# Shaping an antibody against an SMI1/KNR4 family protein

The target is an SMI1/KNR4 family (SUKH-1) protein from Eubacteriales, or possibly one domain of it. Its binding site combines a helix bearing a tryptophan among charged side chains with neighboring strands and arginine-containing loops.

Target sequence: MYNFIKKTIDNYSISINEIRMVEKKFDIIFPKNLVDFFLKYNGAEIWLCEVNKNNNRYEVAELIPIKYGRLPVEKILRWDIDDGIVEKGMIPIARDRGGNVYYLSVKTGNIVLYYVDDIENPICISSNIDEFLENFIIKK

The binder is an antibody Fv, numbered sequentially along each chain.

Starting design: VH: QVQLVQSGAEVKKPGSSVKVSCKASGYNTNSVDLNWVRQAPGQGLEWMGEIFIGEGSTYYNEKFKAKATITADKSTSTAYMELSSLRSEDTAVYYCARVRGPSNTGFDYWGQGTTVTVSS VL: DIQMTQSPSSLSASVGDRVTITCRASQDIRFLLNWYQQKPGKAPKLLIYYASKLQSGVPSRFSGSGSGTDFTFTISSLQPEDIATYFCQQTYSNTLTFGGGTKVEIK

Predicted complex (target, then binder):
């Protein structure tokens, strides 16, 4: 279990079928390592973290769950499609306390941060989900 | 421009029911997470429940689960809240409010409110 | 349910004064706390989200701080148009709850 996981939430567990339903609904194929992460840690509460990129610090405050919570993956995907906020194939996986969202691009595997007040200038944070998660530094 | 427009004021007798509507308009209205909040005269705010219109999924405050029924019509981007078995203590202003976009957990757009008066 | 205890219930201050309102959660809600302003006869207006982030278009004299269970809302220099009732709200749990409100008046 990752050191940044504060606690898992048992009644937020989801099945592979529920993930496949999201994939079908939004015409997106989740990478295997992201599927495995959701199956084990869907909606886990995390410590406040940072990731570093090019000597800049970027906050990570929440993981975004499938199905559960007030702003799950499905709602964000629906908003993104309806409002044209990000290109197709961007899976929301985390956000900071400002509400800025980290996406996994299924096309490239990159983790990209979008700022709510500057969506035209996204920032590539990591080259894949494993690198992203491994670089979390607990902010205390 | 995003707007939440609610149905007009209602005066009801005890024991009857009322259905309040909240129509979301503006860009891409299918992606609306609407919340119902009541405010009794001179009182604070109470969250009653929410509905995500695009999916029809609801969450209720347990306090209001037997009193309120929240539904939606996706084709018109309209949420409804029906209050049953009205009593004088149900007299309040009822607001709808939305969470807008994937990044904001607060209610940044509010309807004008619907006053429901239950006279004995 | 998570109880939000807001204090004081009312206050009076002069124009230019620093105003401080507190909100205490009955359990750890991390930073998932919002602050609203409500003027008489009007719907509430979001001022601050995630405990400390200023909503777009809100004057910089408004600020928030805190995490866990103890939160503070500050108006650095009270203005006449700030007469209102202020509410905190937690969004940590699936049952959202508001504080009881703080009525702010000008002396």

All structures and binding outcomes here are computed predictions, with no experimental measurements behind them.

At the start, the heavy chain faces the target helix at Lys75, Arg78, Trp79 and Asp82, while the light chain meets target Glu45, Glu62 and Arg97. Both chains reach target Arg70. Each variant is made from the best design so far, called the incumbent, and compared with it.

## Around target Arg70 and the helix

Is heavy-chain Tyr27Gly + light-chain Leu96Tyr an upgrade? No, it is a predicted downgrade. In the incumbent, light-chain Leu96 rests against target Arg70, while heavy-chain Tyr27 has no consistent partner. The variant cannot be placed reliably on the target, so its contacts are unknown. Tyrosine may crowd the arginine, or glycine may loosen the first heavy-chain loop.

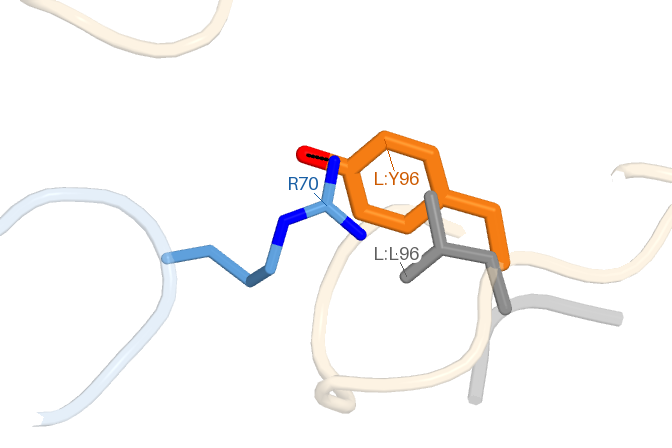
Light-chain Leu96Tyr beside target Arg70, with the old side chain in gray, the new one in orange and the target in blue. In every panel, a dashed line is a polar contact in that particular model; the text goes by what most predictions agree on, which may be fewer bonds.

Does heavy-chain Val99Gln + light-chain Leu96Trp bring about stronger binding than the incumbent's? No, predicted binding weakens. The original valine lies against target Trp79 and the leucine against target Arg70. No dependable pose emerges for their replacements, but a polar amide and a bulky ring could each fit poorly where compact nonpolar groups sit.

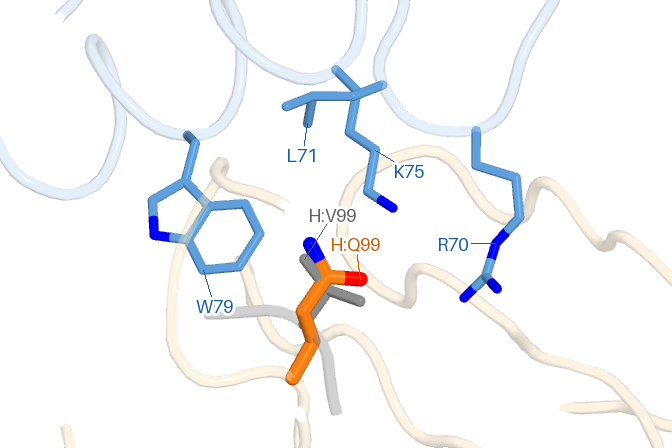
Heavy-chain Val99Gln with target Arg70, Leu71, Lys75 and Trp79.

Is the binder improved by heavy-chain Phe52Leu + light-chain Phe31Leu? It appears not; modelled binding worsens. Heavy-chain Phe52 covers target Lys75 and Arg78, and light-chain Phe31 covers target Ala61 and Arg97. Flat rings offer a broad surface to long lysine and arginine side chains, which leucine may fail to match. The variant's binding geometry is too uncertain to confirm this.

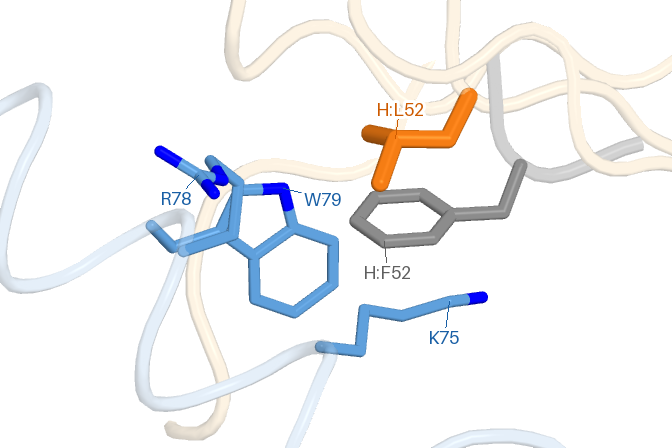
Heavy-chain Phe52Leu with target Lys75, Arg78 and Trp79.

Would heavy-chain Asn30Ser + Val99Ala be an upgrade? No, the prediction is a downgrade. The asparagine only grazes target Asp82, whereas the valine sits against target Trp79. Shrinking to alanine could leave a gap beside that tryptophan, although no trustworthy pose shows it and the serine may also contribute.

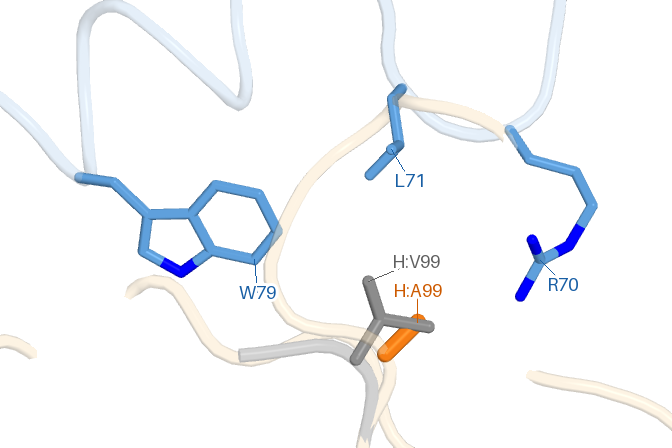
Heavy-chain Val99Ala, overlaid on the earlier design's pose, with target Arg70, Leu71 and Trp79.

## The light chain beside target Arg97

Does light-chain Phe31Asn + Tyr50His produce stronger binding? No, binding is expected to weaken. Both original rings lean on target Arg97, and the tyrosine also contacts target Asp96 and hydrogen-bonds to target Glu62. The variant finds no convincing placement. Smaller polar side chains plausibly supply too little packing surface here, and the starting design remains the incumbent.

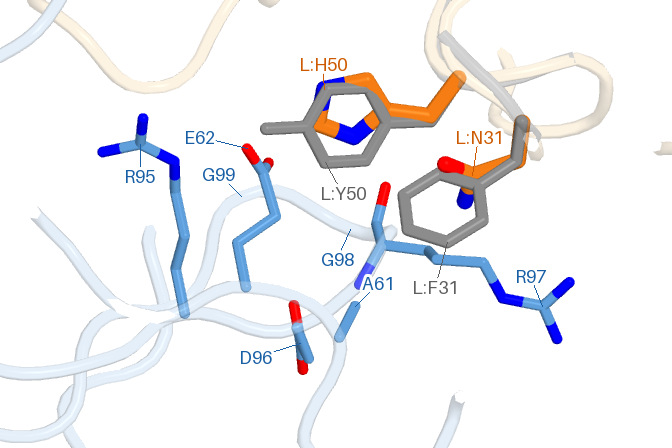
Light-chain Phe31Asn + Tyr50His, overlaid on the earlier design's pose, with target Ala61, Glu62, Asp96 and Arg97.

## The heavy-chain loops and light-chain position 53

Is the binder improved by heavy-chain Asn28Gly + Arg100Pro? It appears so in the prediction, and both changes carry forward. Glycine gives up a marginal contact with target Asp82, which heavy-chain Thr29 now rests against. Proline brushes target Trp79, where the arginine has no lasting contact. These small differences explain little; the benefit may come from loop shape, since glycine permits unusual backbone angles and proline restricts them.

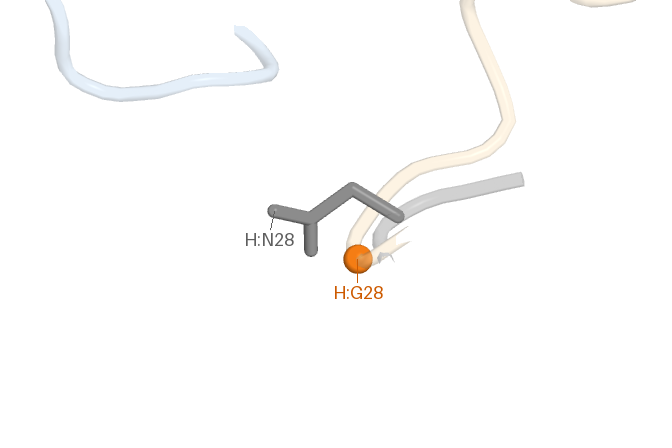
Heavy-chain Asn28Gly, with the earlier binder overlaid on the variant's pose and no target residue near enough to draw.

Is heavy-chain Pro102Phe + light-chain Lys53Thr an upgrade? Yes, a predicted upgrade, and the variant becomes the incumbent. Where proline contacts target Ile76 and Trp79, phenylalanine reaches a nonpolar patch formed by target Ile85, Val101, Val116 and Ile119. Threonine replaces the lysine's glancing contacts with a hydrogen bond to the backbone of target Arg97.

Elsewhere, light-chain Tyr49 gains a hydrogen bond to the backbone of target Gly98, and heavy-chain Lys74 forms a salt bridge with target Asp82, though some packing along the helix is lost. Covering the nonpolar patch is an attractive explanation, but the threonine may share the credit.

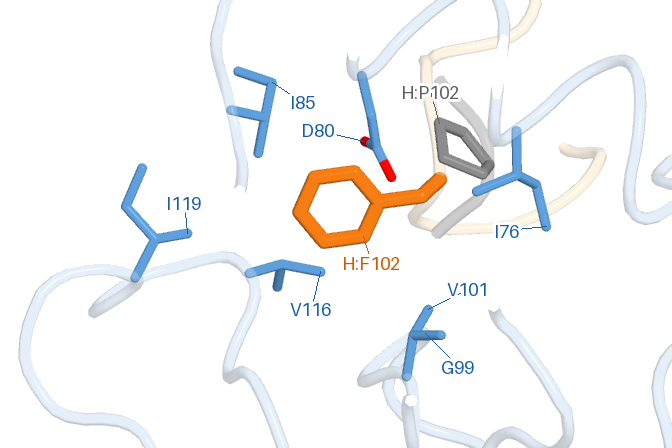
Heavy-chain Pro102Phe with target Ile76, Ile85, Val101, Val116 and Ile119.

Does heavy-chain Val99Ile + Gly101Val bring about stronger binding? No, computed binding weakens sharply. Both original residues skim target Leu71 and Trp79. The new valine presses against that tryptophan, the isoleucine just reaches target Arg70, and the binder shifts. Heavy-chain Ser31 trades its hydrogen bonds to target Trp79 and Asp82 for one to target Asp83, while heavy-chain Glu55 approaches the similarly negative target Asp82. The added bulk seems to force an awkward pose in this setting.

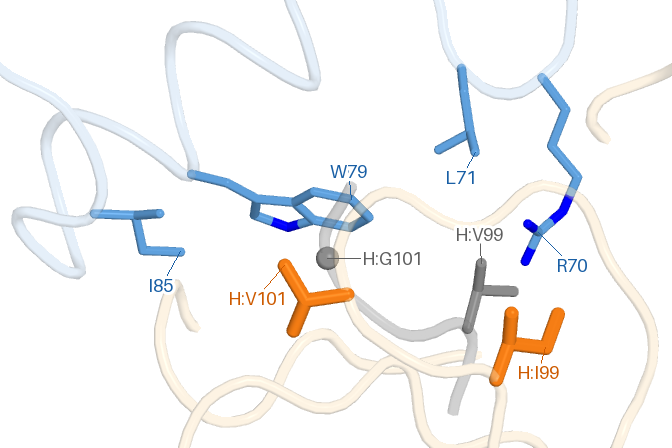
Heavy-chain Val99Ile + Gly101Val with target Arg70, Leu71, Trp79 and Ile85.

Is the binder improved by heavy-chain Gly54Pro + light-chain Thr53Lys? Apparently not; predicted binding worsens. Proline makes fuller contact with target Arg78 than glycine does, but restoring lysine removes the hydrogen bond to the backbone of target Arg97. Heavy-chain Lys74 also loses its salt bridge, and light-chain Asp28 comes close to the like charge of target Glu45. Together these costs may outweigh the extra packing.

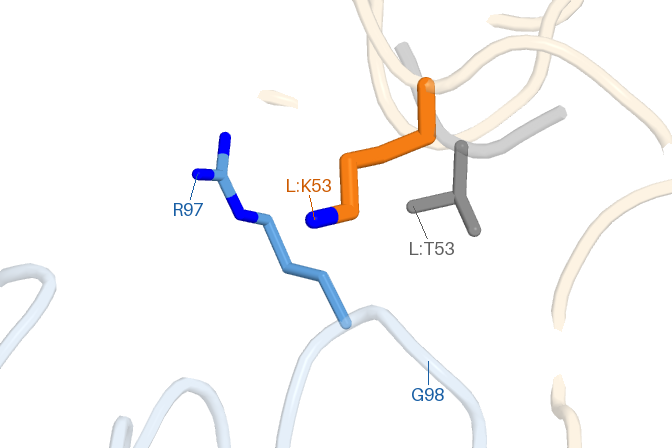
Light-chain Thr53Lys with target Arg97 and Gly98.

Does heavy-chain Ser103Asp + light-chain Thr53Asn count as an upgrade? No, it is modelled as a large downgrade. Asparagine preserves the hydrogen bond to the backbone of target Arg97, but light-chain Tyr49 loses its bond to target Gly98. Aspartate lies against target Gly99, whereas serine contacts target Val116. A carboxylate is costly to remove from water, so placing one at the edge of the nonpolar patch may be part of the problem.

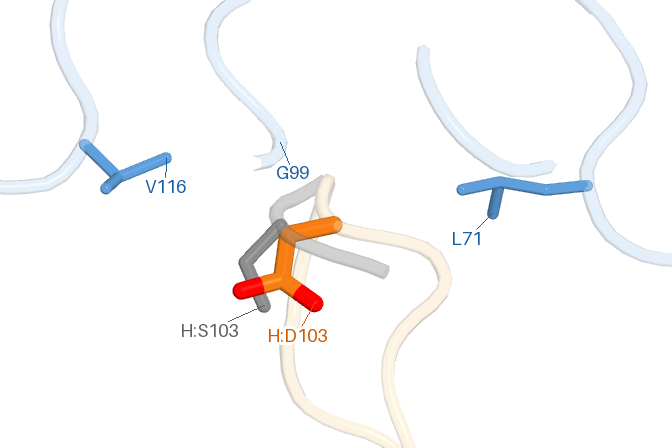
Heavy-chain Ser103Asp with target Leu71, Gly99 and Val116.

Does heavy-chain Glu55Asp + Val99Ile + Gly101Val + light-chain Leu96Val give stronger binding than the incumbent's? Yes, much stronger binding is predicted, and all four changes are kept. Heavy-chain Val101 nestles among target Leu71, Lys75, Ile76 and Trp79, while heavy-chain Ile99 grazes that leucine. Heavy-chain Asp55 gives up the glutamate's salt bridges to target Lys25 and Arg78, and light-chain Val96 maintains contact with target Arg70. The backbones of heavy-chain Thr29 and Ser31 now hydrogen-bond to target Asp83.

Heavy-chain Val99Ile + Gly101Val fares badly alone, so its effect depends on the accompanying changes. One or both of the shortened side chains may let the binder settle around the added bulk.

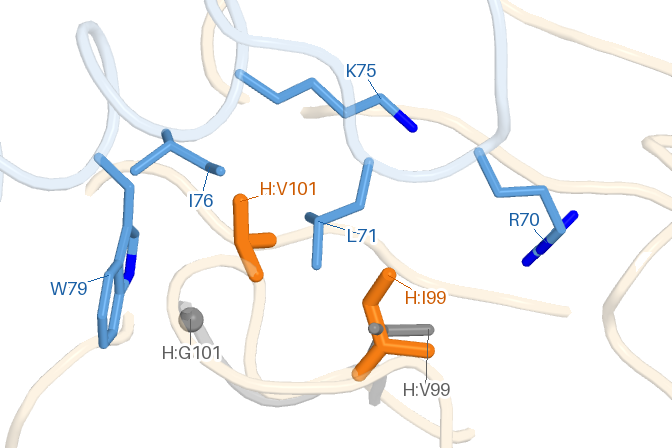
Heavy-chain Val99Ile + Gly101Val with target Arg70, Leu71, Lys75, Ile76 and Trp79.

## Around target Glu62, Gly98 and Asp83

Is the binder improved by light-chain Tyr50Glu + Thr53Met? It appears not; computed binding is far worse. The tyrosine hydrogen-bonds to target Glu62 and lies against target Arg95 and Arg97, while the threonine bonds to the latter's backbone. Without a reliable pose, only chemistry suggests why: glutamate could repel target Glu62, and methionine lacks threonine's hydroxyl.

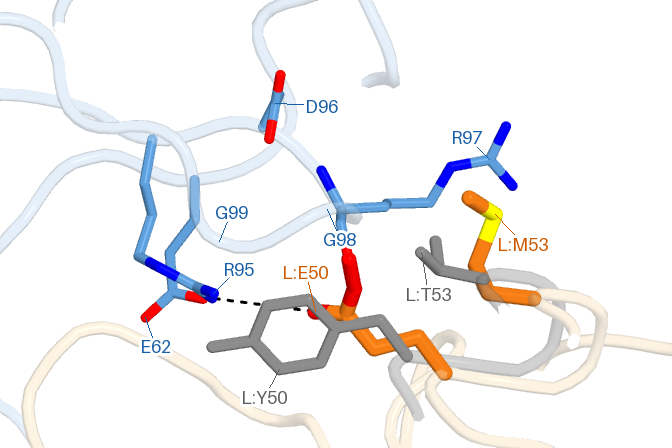
Light-chain Tyr50Glu + Thr53Met with target Glu62 and the stretch from Arg95 to Gly99.

Is heavy-chain Ile99Met + light-chain Tyr49His an upgrade? No, a steep downgrade is predicted. Methionine reaches target Arg70, in place of isoleucine's faint contact with target Leu71. Histidine bonds to the backbone of target Arg97, replacing the tyrosine's packing and hydrogen bond at target Gly98. Although heavy-chain Asp55 gains a salt bridge to target Arg78, heavy-chain Thr29 and Asn30 lose hydrogen bonds to target Asp83 and Asp82, respectively. The disturbance seems to spread across the interface.

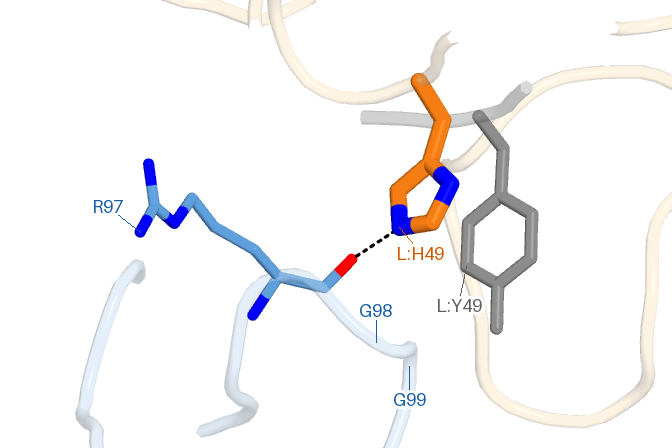
Light-chain Tyr49His with target Arg97, Gly98 and Gly99.

Does heavy-chain Thr29Val + light-chain Arg30Thr strengthen binding? No, modelled binding weakens greatly. The arginine forms salt bridges with target Glu45 and Glu62; its replacement still touches the former but offers no charge. On the heavy chain, Val29 lacks the threonine's backbone hydrogen bond to target Asp83, and neighboring Asn30 loses bonds to target Asp82 and Asp83. Valine has the same backbone groups as threonine, which suggests that the loop sits differently. Either set of losses could matter.

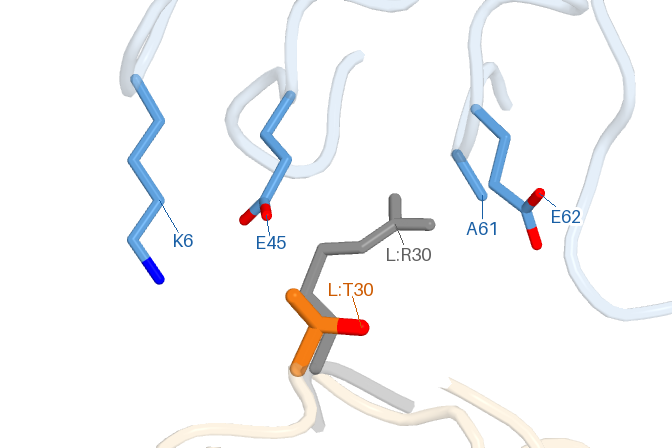
Light-chain Arg30Thr with target Lys6, Glu45, Ala61 and Glu62.

## The third heavy-chain loop and its surroundings

Is the binder improved by heavy-chain Phe52Tyr + Phe102Gly + Phe107Tyr + light-chain Tyr49His? It seems not; predicted binding is much worse. In the incumbent, heavy-chain Phe102 covers target Val101, Tyr103, Val116 and Ile119, which glycine has no side chain to do. Heavy-chain Phe52 rests on target Lys75 and Arg78, heavy-chain Phe107 skims target Arg70, and light-chain Tyr49 holds target Gly98. Uncovering the nonpolar patch is a likely cost, but with four changes and no dependable pose, the cause stays open.

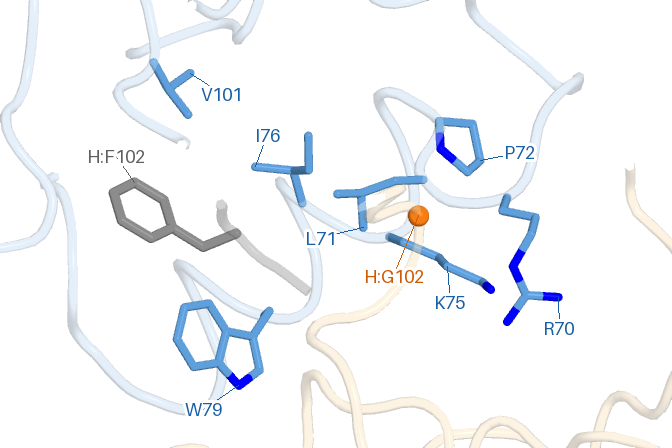
Heavy-chain Phe102Gly, overlaid on the earlier design's pose, with target Leu71, Ile76, Trp79 and Val101.

Is heavy-chain Ser103Gly + Thr105Ser an upgrade? Yes, it is a computed upgrade, and both changes are kept. Heavy-chain Ser103 contacts target Gly99 and Val116 and bonds through its backbone to target Arg95, whereas glycine only brushes target Leu71, Trp79 and Arg95. Heavy-chain Ser105 gives up the threonine's contact with target Leu71, and light-chain Tyr50 no longer lies against target Arg95. Heavy-chain Phe102, however, now reaches target Val86. Smaller neighbors may let that ring seat better, though the contacts alone do not explain the gain.

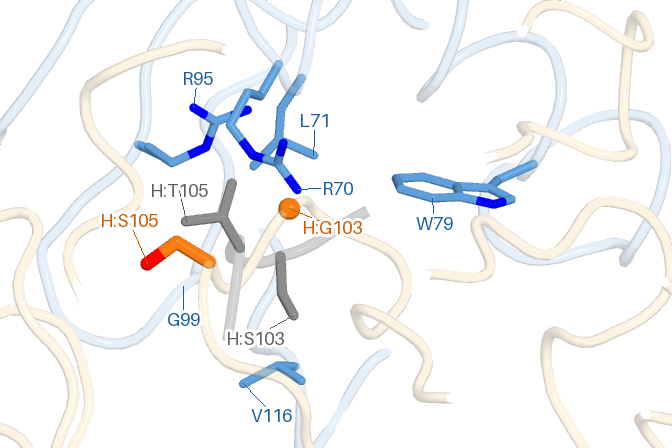
Heavy-chain Ser103Gly + Thr105Ser with target Leu71, Trp79, Arg95, Gly99 and Val116.

## The whole interface

This last variant is the best overall, with predicted binding far better than the starting design's. It carries heavy-chain Asn28Gly + Glu55Asp + Val99Ile + Arg100Pro + Gly101Val + Pro102Phe + Ser103Gly + Thr105Ser and light-chain Lys53Thr + Leu96Val.

Final design: VH: QVQLVQSGAEVKKPGSSVKVSCKASGYGTNSVDLNWVRQAPGQGLEWMGEIFIGDGSTYYNEKFKAKATITADKSTSTAYMELSSLRSEDTAVYYCARIPVFGNSGFDYWGQGTTVTVSS VL: DIQMTQSPSSLSASVGDRVTITCRASQDIRFLLNWYQQKPGKAPKLLIYYASTLQSGVPSRFSGSGSGTDFTFTISSLQPEDIATYFCQQTYSNTVTFGGGTKVEIK

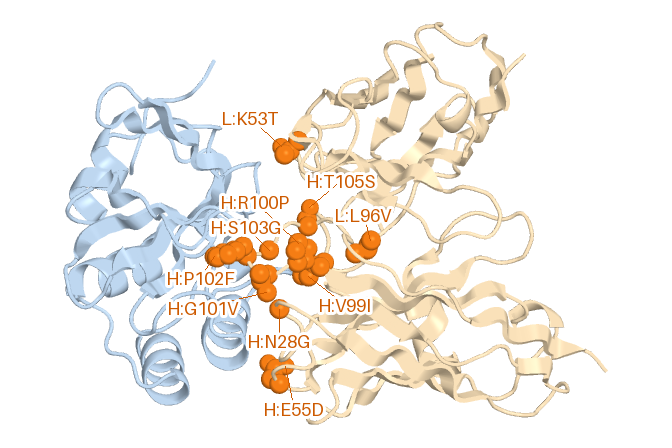
The final complex, with the target in pale blue, the binder in pale orange and side chains that differ from the start as orange spheres.

The predictions favor a nonpolar center built by the third heavy-chain loop. An aromatic ring at heavy-chain position 102 covers the patch around target Ile85, Val101, Val116 and Ile119, with small residues at heavy-chain positions 103 and 105. Branched side chains at heavy-chain positions 99 and 101 meet target Trp79, but among these variants they are favored only alongside the shorter heavy-chain Asp55 and light-chain Val96.

Around that center, the favored designs hydrogen-bond to target Asp82 and Asp83 through heavy-chain residues 29 to 31, and to the backbone of target Gly98 and Arg97 through light-chain Tyr49 and Thr53. They keep rings at heavy-chain position 52 and light-chain positions 31 and 50 against the target's long basic side chains. They also pair charges: heavy-chain Asp33 and Glu50 with target Lys75 and Arg70, and light-chain Arg30 with target Glu62.

The predictions argue against stripping those rings or light-chain Arg30, putting an aromatic at light-chain position 96, or placing an acid at heavy-chain position 103 or light-chain position 50. Because every variant combines changes, each preference is an inference that may depend on its neighbors.